# Side-chain replacements in a nanobody designed against a nuclear transport factor 2 family protein

Target, a nuclear transport factor 2 family protein from Nitrobacteraceae: MTENIRALFDRWERVWHEGRFDLIPDCVGSHYIRHDERGDRTVTRDEYAAELHTVHQDRPGIRVVVYDHSFSTDRAWFRFAFVWPDPTTGEKRSRAGMQSYRIEGGKLAETWITMLNLGTAWADEPQISWTRRKT

Starting binder, a 116-residue nanobody (VHH): QVQLQESGGGLVQAGGSLRLSCAASGNTRSISSMGWYRQAPGKEREFVAGIGRVSTWYADSVKGRFTISRDNAKNTVYLQMNSLKPEDTAVYYCAAEDFYGSPDYWGQGTQVTVSS

Predicted complex (target, then binder):
Amino acid sequence: MTENIRALFDRWERVWHEGRFDLIPDCVGSHYIRHDERGDRTVTRDEYAAELHTVHQDRPGIRVVVYDHSFSTDRAWFRFAFVWPDPTTGEKRSRAGMQSYRIEGGKLAETWITMLNLGTAWADEPQISWTRRKT
Amino acid sequence: QVQLQESGGGLVQAGGSLRLSCAASGNTRSISSMGWYRQAPGKEREFVAGIGRVSTWYADSVKGRFTISRDNAKNTVYLQMNSLKPEDTAVYYCAAEDFYGSPDYWGQGTQVTVSS
């Protein structure tokens, strides 16, 4: 079970960091429930793929840096930060946060995300990848 | 870095309409979304409507009555408020966020008063 979730987030990391948007159907359920400070909403896989595409268009080089994670049967928890070059100035921007997921049928079904203020970062060392701690 | 200026508030009778505007200036390319929040006296500030590059979304209390839109050439976001009710009386704040999370930039607020 943990290995299935690990494989899912290895694929999801490739979507984010390698531009493998072709993998989105193997990562995201047909409907995806999102909870954040902008409110609660359900998006289709295609709607979310379009949103994710605009994130990368507007912020080329954006990365999701994971600092810690925990997997259980159908849940994943991450402490992480978004890091990106400011689209106008090129200055490094960051925003630290936490995110959890509910997994259904091997795919992302629901997520809760909360972010600290713009400019925040975690002080400790990040993991090697989203699913692998530094040993 | 980003400044937001609201306009269009005022006094209106119940059932009437108002249109709020919010002009953004400064480093506007860094903004991922803009929106409106409101705060009535003695209440917590609440989300009203938001607009991103490809989507809009609304609080349940205003859905079907309020419409958010954007004029990218002017870096301006609008809130068309129809079928106004006394419960809509509040200070309305424009807000913008760089990327995900709480709004990073706020306007000064504009008063909307709906008389019965």
């Amino acid at each position: 079970m943990t290995e299935n979730i690990r494989a899912l987030f290895d694929r999801w990391e490739r979507v984010w960091h390698e531009g493998r948007f072709d993998l989105i159907p193997d990562c995201v359920g047909s409907h995806y429930i999102r909870h954040d400070e902008r409110g609660d909403r359900t998006v289709t896989r295609d709607e979310y793929a379009a949103e994710l595409h605009t994130v990368h268009q507007d912020r080329p080089g954006i990365r999701v840096v994971v600092y810690d994670h925990s997997f259980s049967t159908d849940r994943a928890w991450f402490r992480f930060a978004f890091v990106w070059p400011d689209p106008t100035t090129g200055e490094k921007r960051s925003r630290a946060g936490m995110q959890s997921y509910r997994i259904e049928g091997g795919k992302l079904a629901e997520t809760w995300i909360t972010m600290l203020n713009l400019g925040t970062a975690w002080a400790d060392e990040p993991q090697i990848s989203w699913t692998r701690r530094k040993t | 870095q980003v400044q937001l200026q609201e306009s269009g508030g005022g006094l209106v009778q119940a059932g009437g309409s108002l249109r709020l505007s919010c002009a953004a200036s400064g480093n506007t390319r860094s903004i991922s979304s803009m929106g409106w929040y409101r705060q009535a006296p003695g209440k917590e500030r609440e989300f009203v409507a938001g607009i991103g590059r490809v989507s809009t979304w609304y609080a349940d209390s205003v859905k079907g009555r309020f419409t958010i839109s954007r004029d990218n050439a002017k870096n301006t976001v609008y809130l068309q408020m129809n079928s106004l009710k006394p419960e809509d009386t509040a200070v309305y704040y424009c807000a913008a966020e760089d990327f995900y999370g709480s709004p990073d930039y706020w306007g000064q607020g504009t008063q909307v008063t709906v008389s019965s």

The site on the target comprised a helical face (E47 to D58), a charged loop (D36 to G39), and neighbouring strand and loop residues, including R59, F82, W84, R95 and L118. The binder initially engaged it through all three complementarity-determining regions (CDRs). Numbering is sequential along each chain and follows no antibody scheme. Binding was never measured; all structures and outcomes here are computed predictions.

## Trial 1: W57Y

With W57Y in CDR2, the binder was predicted to bind the target far less readily. The tryptophan had rested against target R38, and the variant could not be placed with confidence. Tyrosine is aromatic but smaller, so the broad indole ring may have mattered. The starting design remained the current lead.

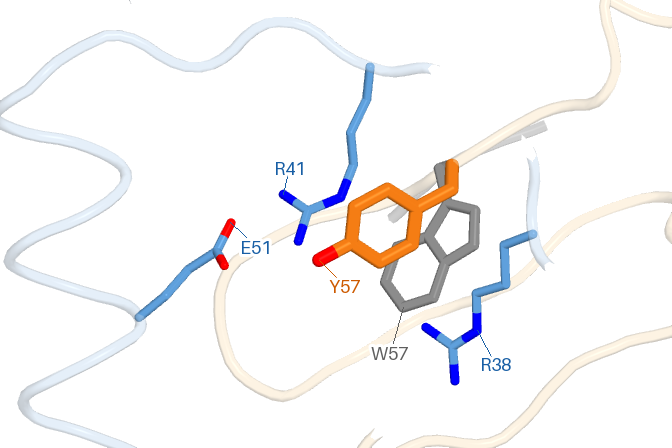
W57Y near target R38, R41 and E51, with the old side chain gray, the new one orange and target residues blue. Here and below, any dashes link polar atoms that lie close in one sampled model; the discussion ignores those that don't recur across predictions.

## Trial 2: E97D

Predicted binding after E97D in CDR3 was about on par with that of the current lead. The glutamate had formed a salt bridge with target R38, which the shorter aspartate scarcely reached. A close ion pair therefore seemed dispensable here, at least with the charge preserved. The replacement was not kept.

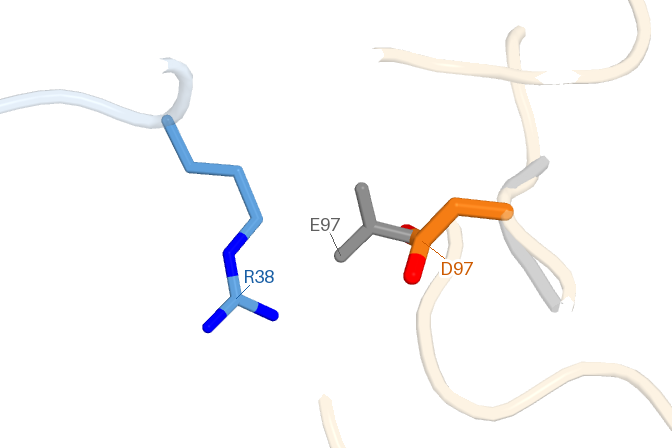
E97D beside target R38.

## Trial 3: V54T

Put simply, V54T was predicted to make the binder stick far less tightly. This CDR2 valine had lain against E51 on the target helix, and no reliable complex emerged with threonine. The two side chains are similar in shape, suggesting that a hydroxyl was a poor substitute for a methyl group here. Valine was retained.

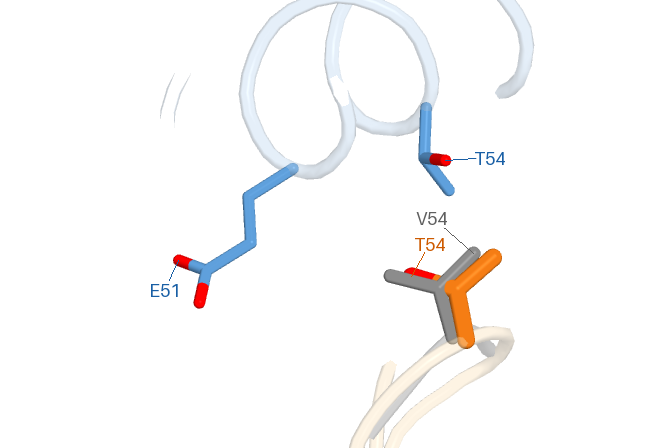
Binder V54T beside target E51 and T54.

## Trial 4: D104N

The prediction flagged D104N in CDR3 for a possible large loss of affinity. The aspartate had made a salt bridge with target R95 and touched target L118, whereas the variant had no dependable binding geometry. Asparagine preserves size but removes charge, which pointed to the ion pair as important. The current lead was unchanged.

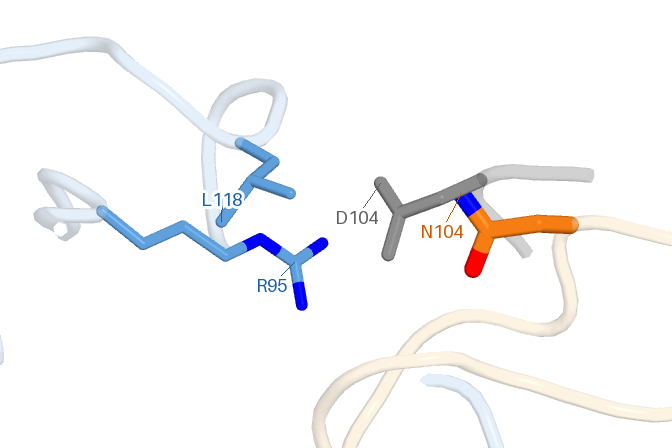
D104N with target R95 and L118.

## Trial 5: W57E

Modelled affinity after W57E stood far below that of the current lead. Glutamate could in principle pair with target R38, where the tryptophan had packed, but the binder's placement became uncertain. An opposite charge apparently could not stand in for the large, flat ring, and tryptophan stayed.

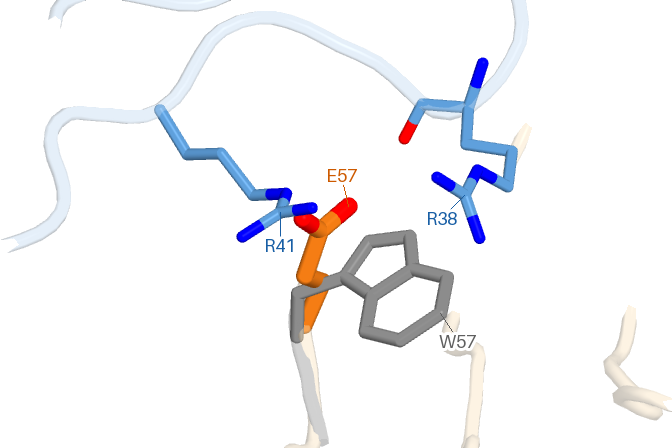
W57E laid onto the earlier design's pose, near target R38 and R41.

## Trial 6: S32H

Carrying S32H in CDR1, the binder was predicted to bind more readily. Serine had only grazed target R59, while histidine packed against target V55 and hydrogen-bonded to target D58. Its longer reach and polar ring plausibly suited this partly greasy, partly acidic helix.

Elsewhere, binder V54 gained contact with target T54, and a backbone hydrogen bond to target R95 passed from binder Y100 to S102. This variant became the current lead.

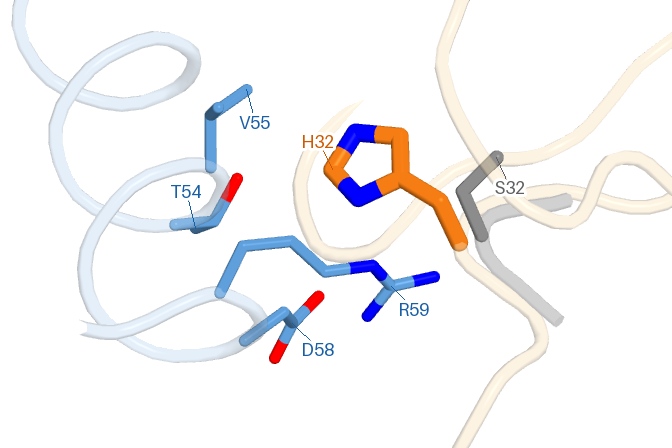
S32H among target T54, V55, D58 and R59.

## Trial 7: S55R

Computed binding after S55R in CDR2 was far worse than that of the current lead. Serine had hydrogen-bonded to target E51, and the arginine variant found no convincing position on the target. Although arginine can pair with glutamate, nearby target R41 may have repelled it. The replacement was discarded.

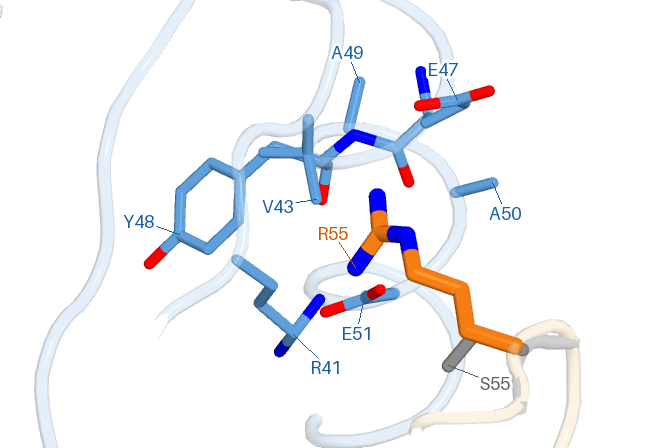
S55R laid onto the earlier design's pose, near target R41, V43, E47 and E51.

## Trial 8: F99Q

In short, F99Q was expected to make the binder hold on far less tightly. This CDR3 phenylalanine had nestled among target V55, R59, I62, F82 and W84. No trustworthy complex was obtained with glutamine, probably because a flexible polar amide fits such largely hydrophobic surroundings poorly. Phenylalanine was kept.

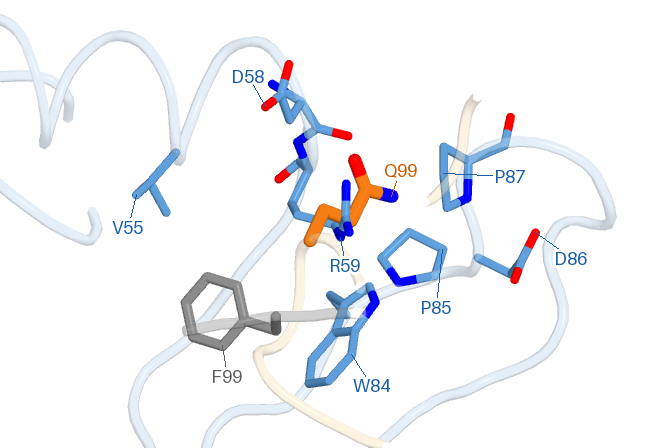
F99Q laid onto the earlier design's pose, near target V55, R59 and W84.

## Trial 9: R53S

R53S in CDR2 was flagged for a large predicted drop in affinity. Arginine had lain along target T54 and formed a salt bridge with target D58. Serine left the binding mode unresolved, presumably because it offered neither the length nor the positive charge for those contacts. The current lead stood.

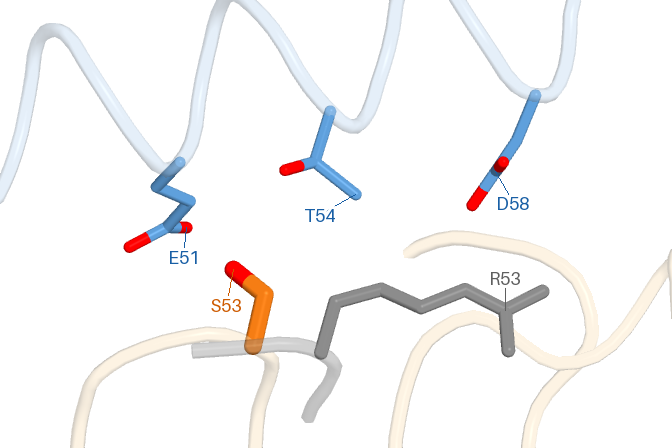
R53S with target E51, T54 and D58.

## Trial 10: I31V

Predicted affinity after I31V in CDR1 stood roughly level with that of the current lead. Isoleucine had merely brushed target R59, and valine made no consistent contact with the target. This side chain seemed to contribute little to the interface, and the replacement was not carried forward.

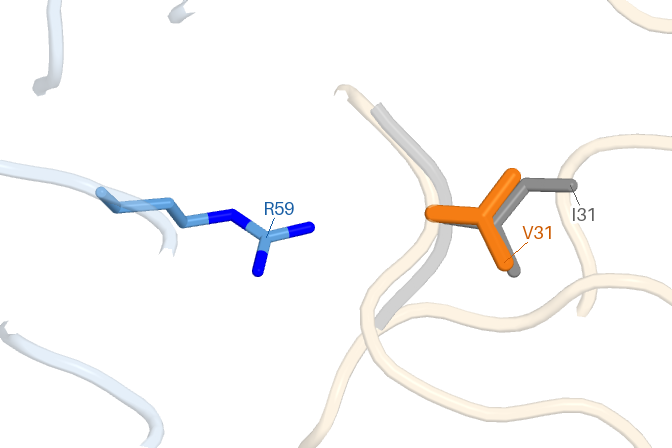
I31V near target R59.

## Trial 11: D104Y

With D104Y, the binder was modelled to bind far less readily. In place of an aspartate paired with target R95 and resting on target L118, it carried a bulky neutral ring and could not be positioned reliably. Added hydrophobic surface apparently did not compensate for the missing charge. Aspartate remained.

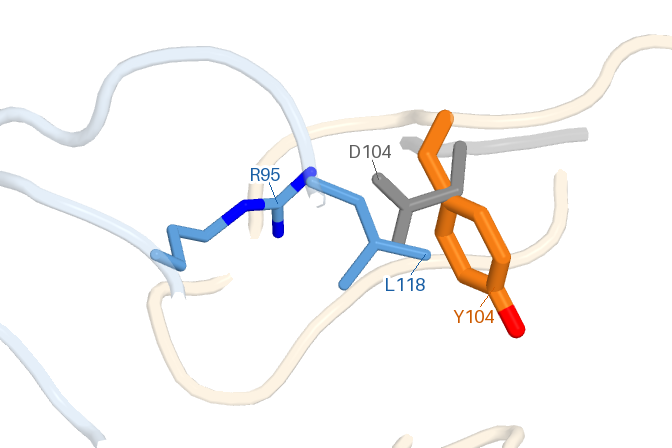
D104Y laid onto the earlier design's pose, beside target R95 and L118.

## Trial 12: S55N

Expected binding after S55N was worse than that of the current lead. The serine's hydrogen bond to target E51 gave way to a marginal contact, and binder V54 lost its packing against target T54. Asparagine can donate hydrogen bonds, but its geometry may have been unsuitable here. It was not adopted.

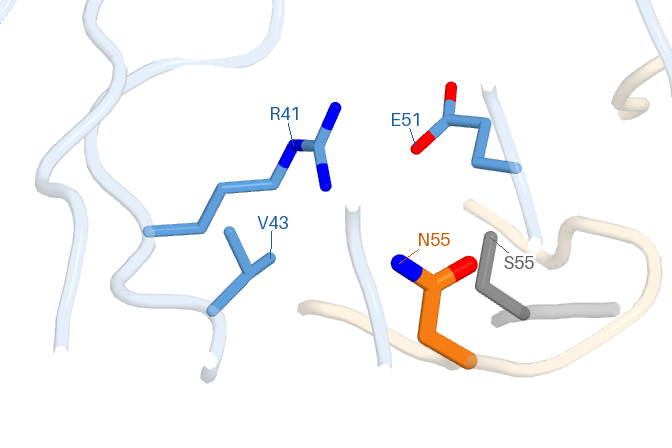
S55N near target R41, V43 and E51.

## Trial 13: D104R

Simply put, D104R was predicted to loosen the binder's grip greatly. It reversed the charge of the residue that had paired with target R95 beside target L118, and no credible complex resulted. Repulsion between the arginines was a likely contributor. Together with the asparagine and tyrosine results, this suggested a need for negative charge, and aspartate was again retained.

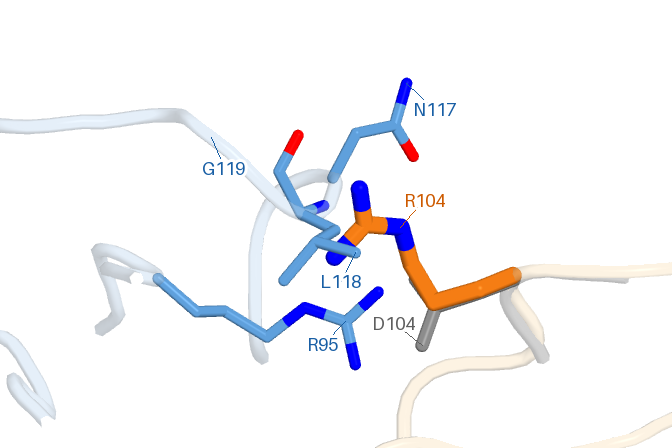
D104R laid onto the earlier design's pose, near target R95, N117 and L118.

## Trial 14: S55Y

The prediction flagged S55Y for a possible large gain in affinity. Like serine, tyrosine hydrogen-bonded to target E51, but it also packed against that residue and target V43. A hydroxyl on an aromatic ring, which neither arginine nor asparagine offered, plausibly explained the advantage.

Other contacts shifted as well. Binder framework residue F47 met target G39, and binder W57 gained a hydrogen bond to the backbone of target R38. Binder H32 exchanged its contacts with target V55 and D58 for a hydrogen bond to target E51, while binder V54 lost its packing against target T54. The S32H/S55Y variant became the current lead.

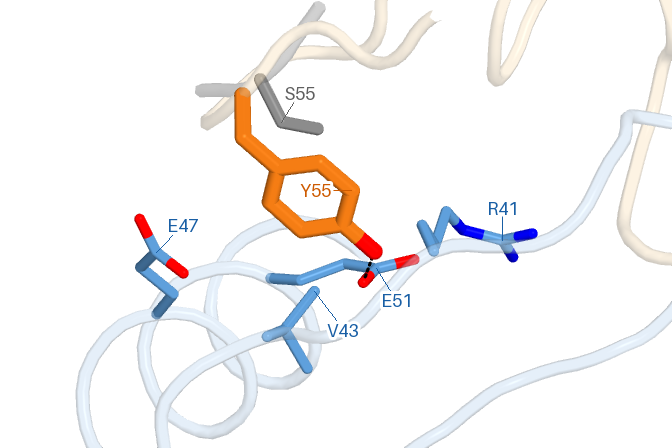
S55Y among target R41, V43, E47 and E51.

## Trial 15: S102V

Computed affinity after S102V in CDR3 stood far below that of the current lead. Serine had packed against and hydrogen-bonded to target E37, and made a backbone hydrogen bond to target R95. The valine variant had no well-defined placement, perhaps through loss of the hydroxyl or crowding by the branched side chain. Serine was kept.

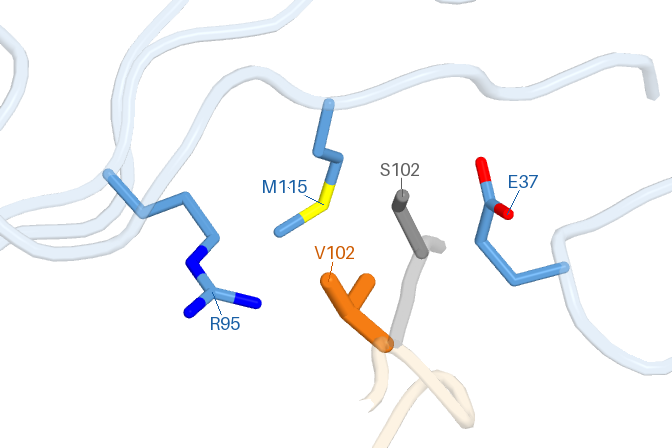
S102V with target E37, R95 and M115.

## Trial 16: R53K

With R53K, the binder was predicted to bind the target more readily. Lysine preserved both the packing against target T54 and the salt bridge with target D58. Elsewhere, binder P103 gained contact with target E37, and binder S102 lost its backbone hydrogen bond to target R95. These changes did not clearly explain the improvement. The replacement was carried forward.

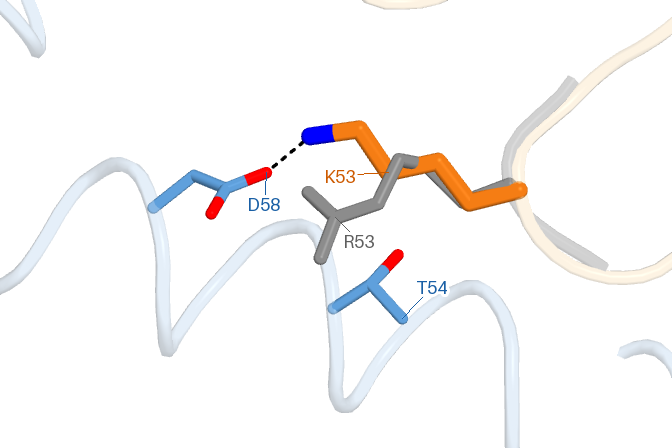
R53K beside target T54 and D58.

## Final design: S32H/R53K/S55Y

The best design overall carried S32H/R53K/S55Y. It had a confidently modelled interface and was predicted to bind far better than the starting nanobody.

Final sequence: QVQLQESGGGLVQAGGSLRLSCAASGNTRSIHSMGWYRQAPGKEREFVAGIGKVYTWYADSVKGRFTISRDNAKNTVYLQMNSLKPEDTAVYYCAAEDFYGSPDYWGQGTQVTVSS

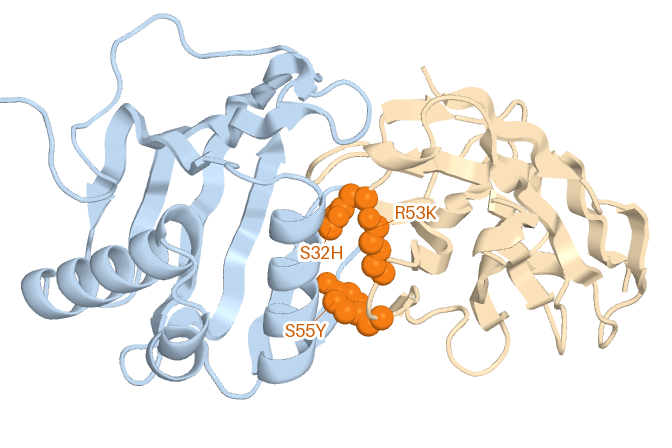
The final complex, with the target pale blue, the binder pale orange and side chains that differ from the start as orange spheres.

## What the predictions favored

In the binder's CDR3, the predictions favored a hydrophobic aromatic ring at 99 for the patch around target F82 and W84, a small hydroxyl-bearing residue at 102 for target E37, and an acid at 104 for target R95. Binder Y100 also contacted target R34, R38, F82 and I113, but was never varied.

In CDR2, they favored a long cation at 53 facing target D58, with lysine ahead of arginine, and nonpolar valine at 54 against the helix. Tyrosine at 55 combined packing with a hydrogen bond to target E51, and tryptophan at 57 suited target R38 and R41. In CDR1, histidine at 32 reached the helix's acidic residues. Modest shortening at binder positions 31 and 97 made little difference.

The predictions argued against neutralizing or reversing the binder's charge at 104, truncating 53 to serine, introducing polarity at 54 or 99, placing valine at 102, and using arginine or asparagine at 55. Even seemingly conservative replacements, namely V54T, W57Y and D104N, carried large predicted costs against this target.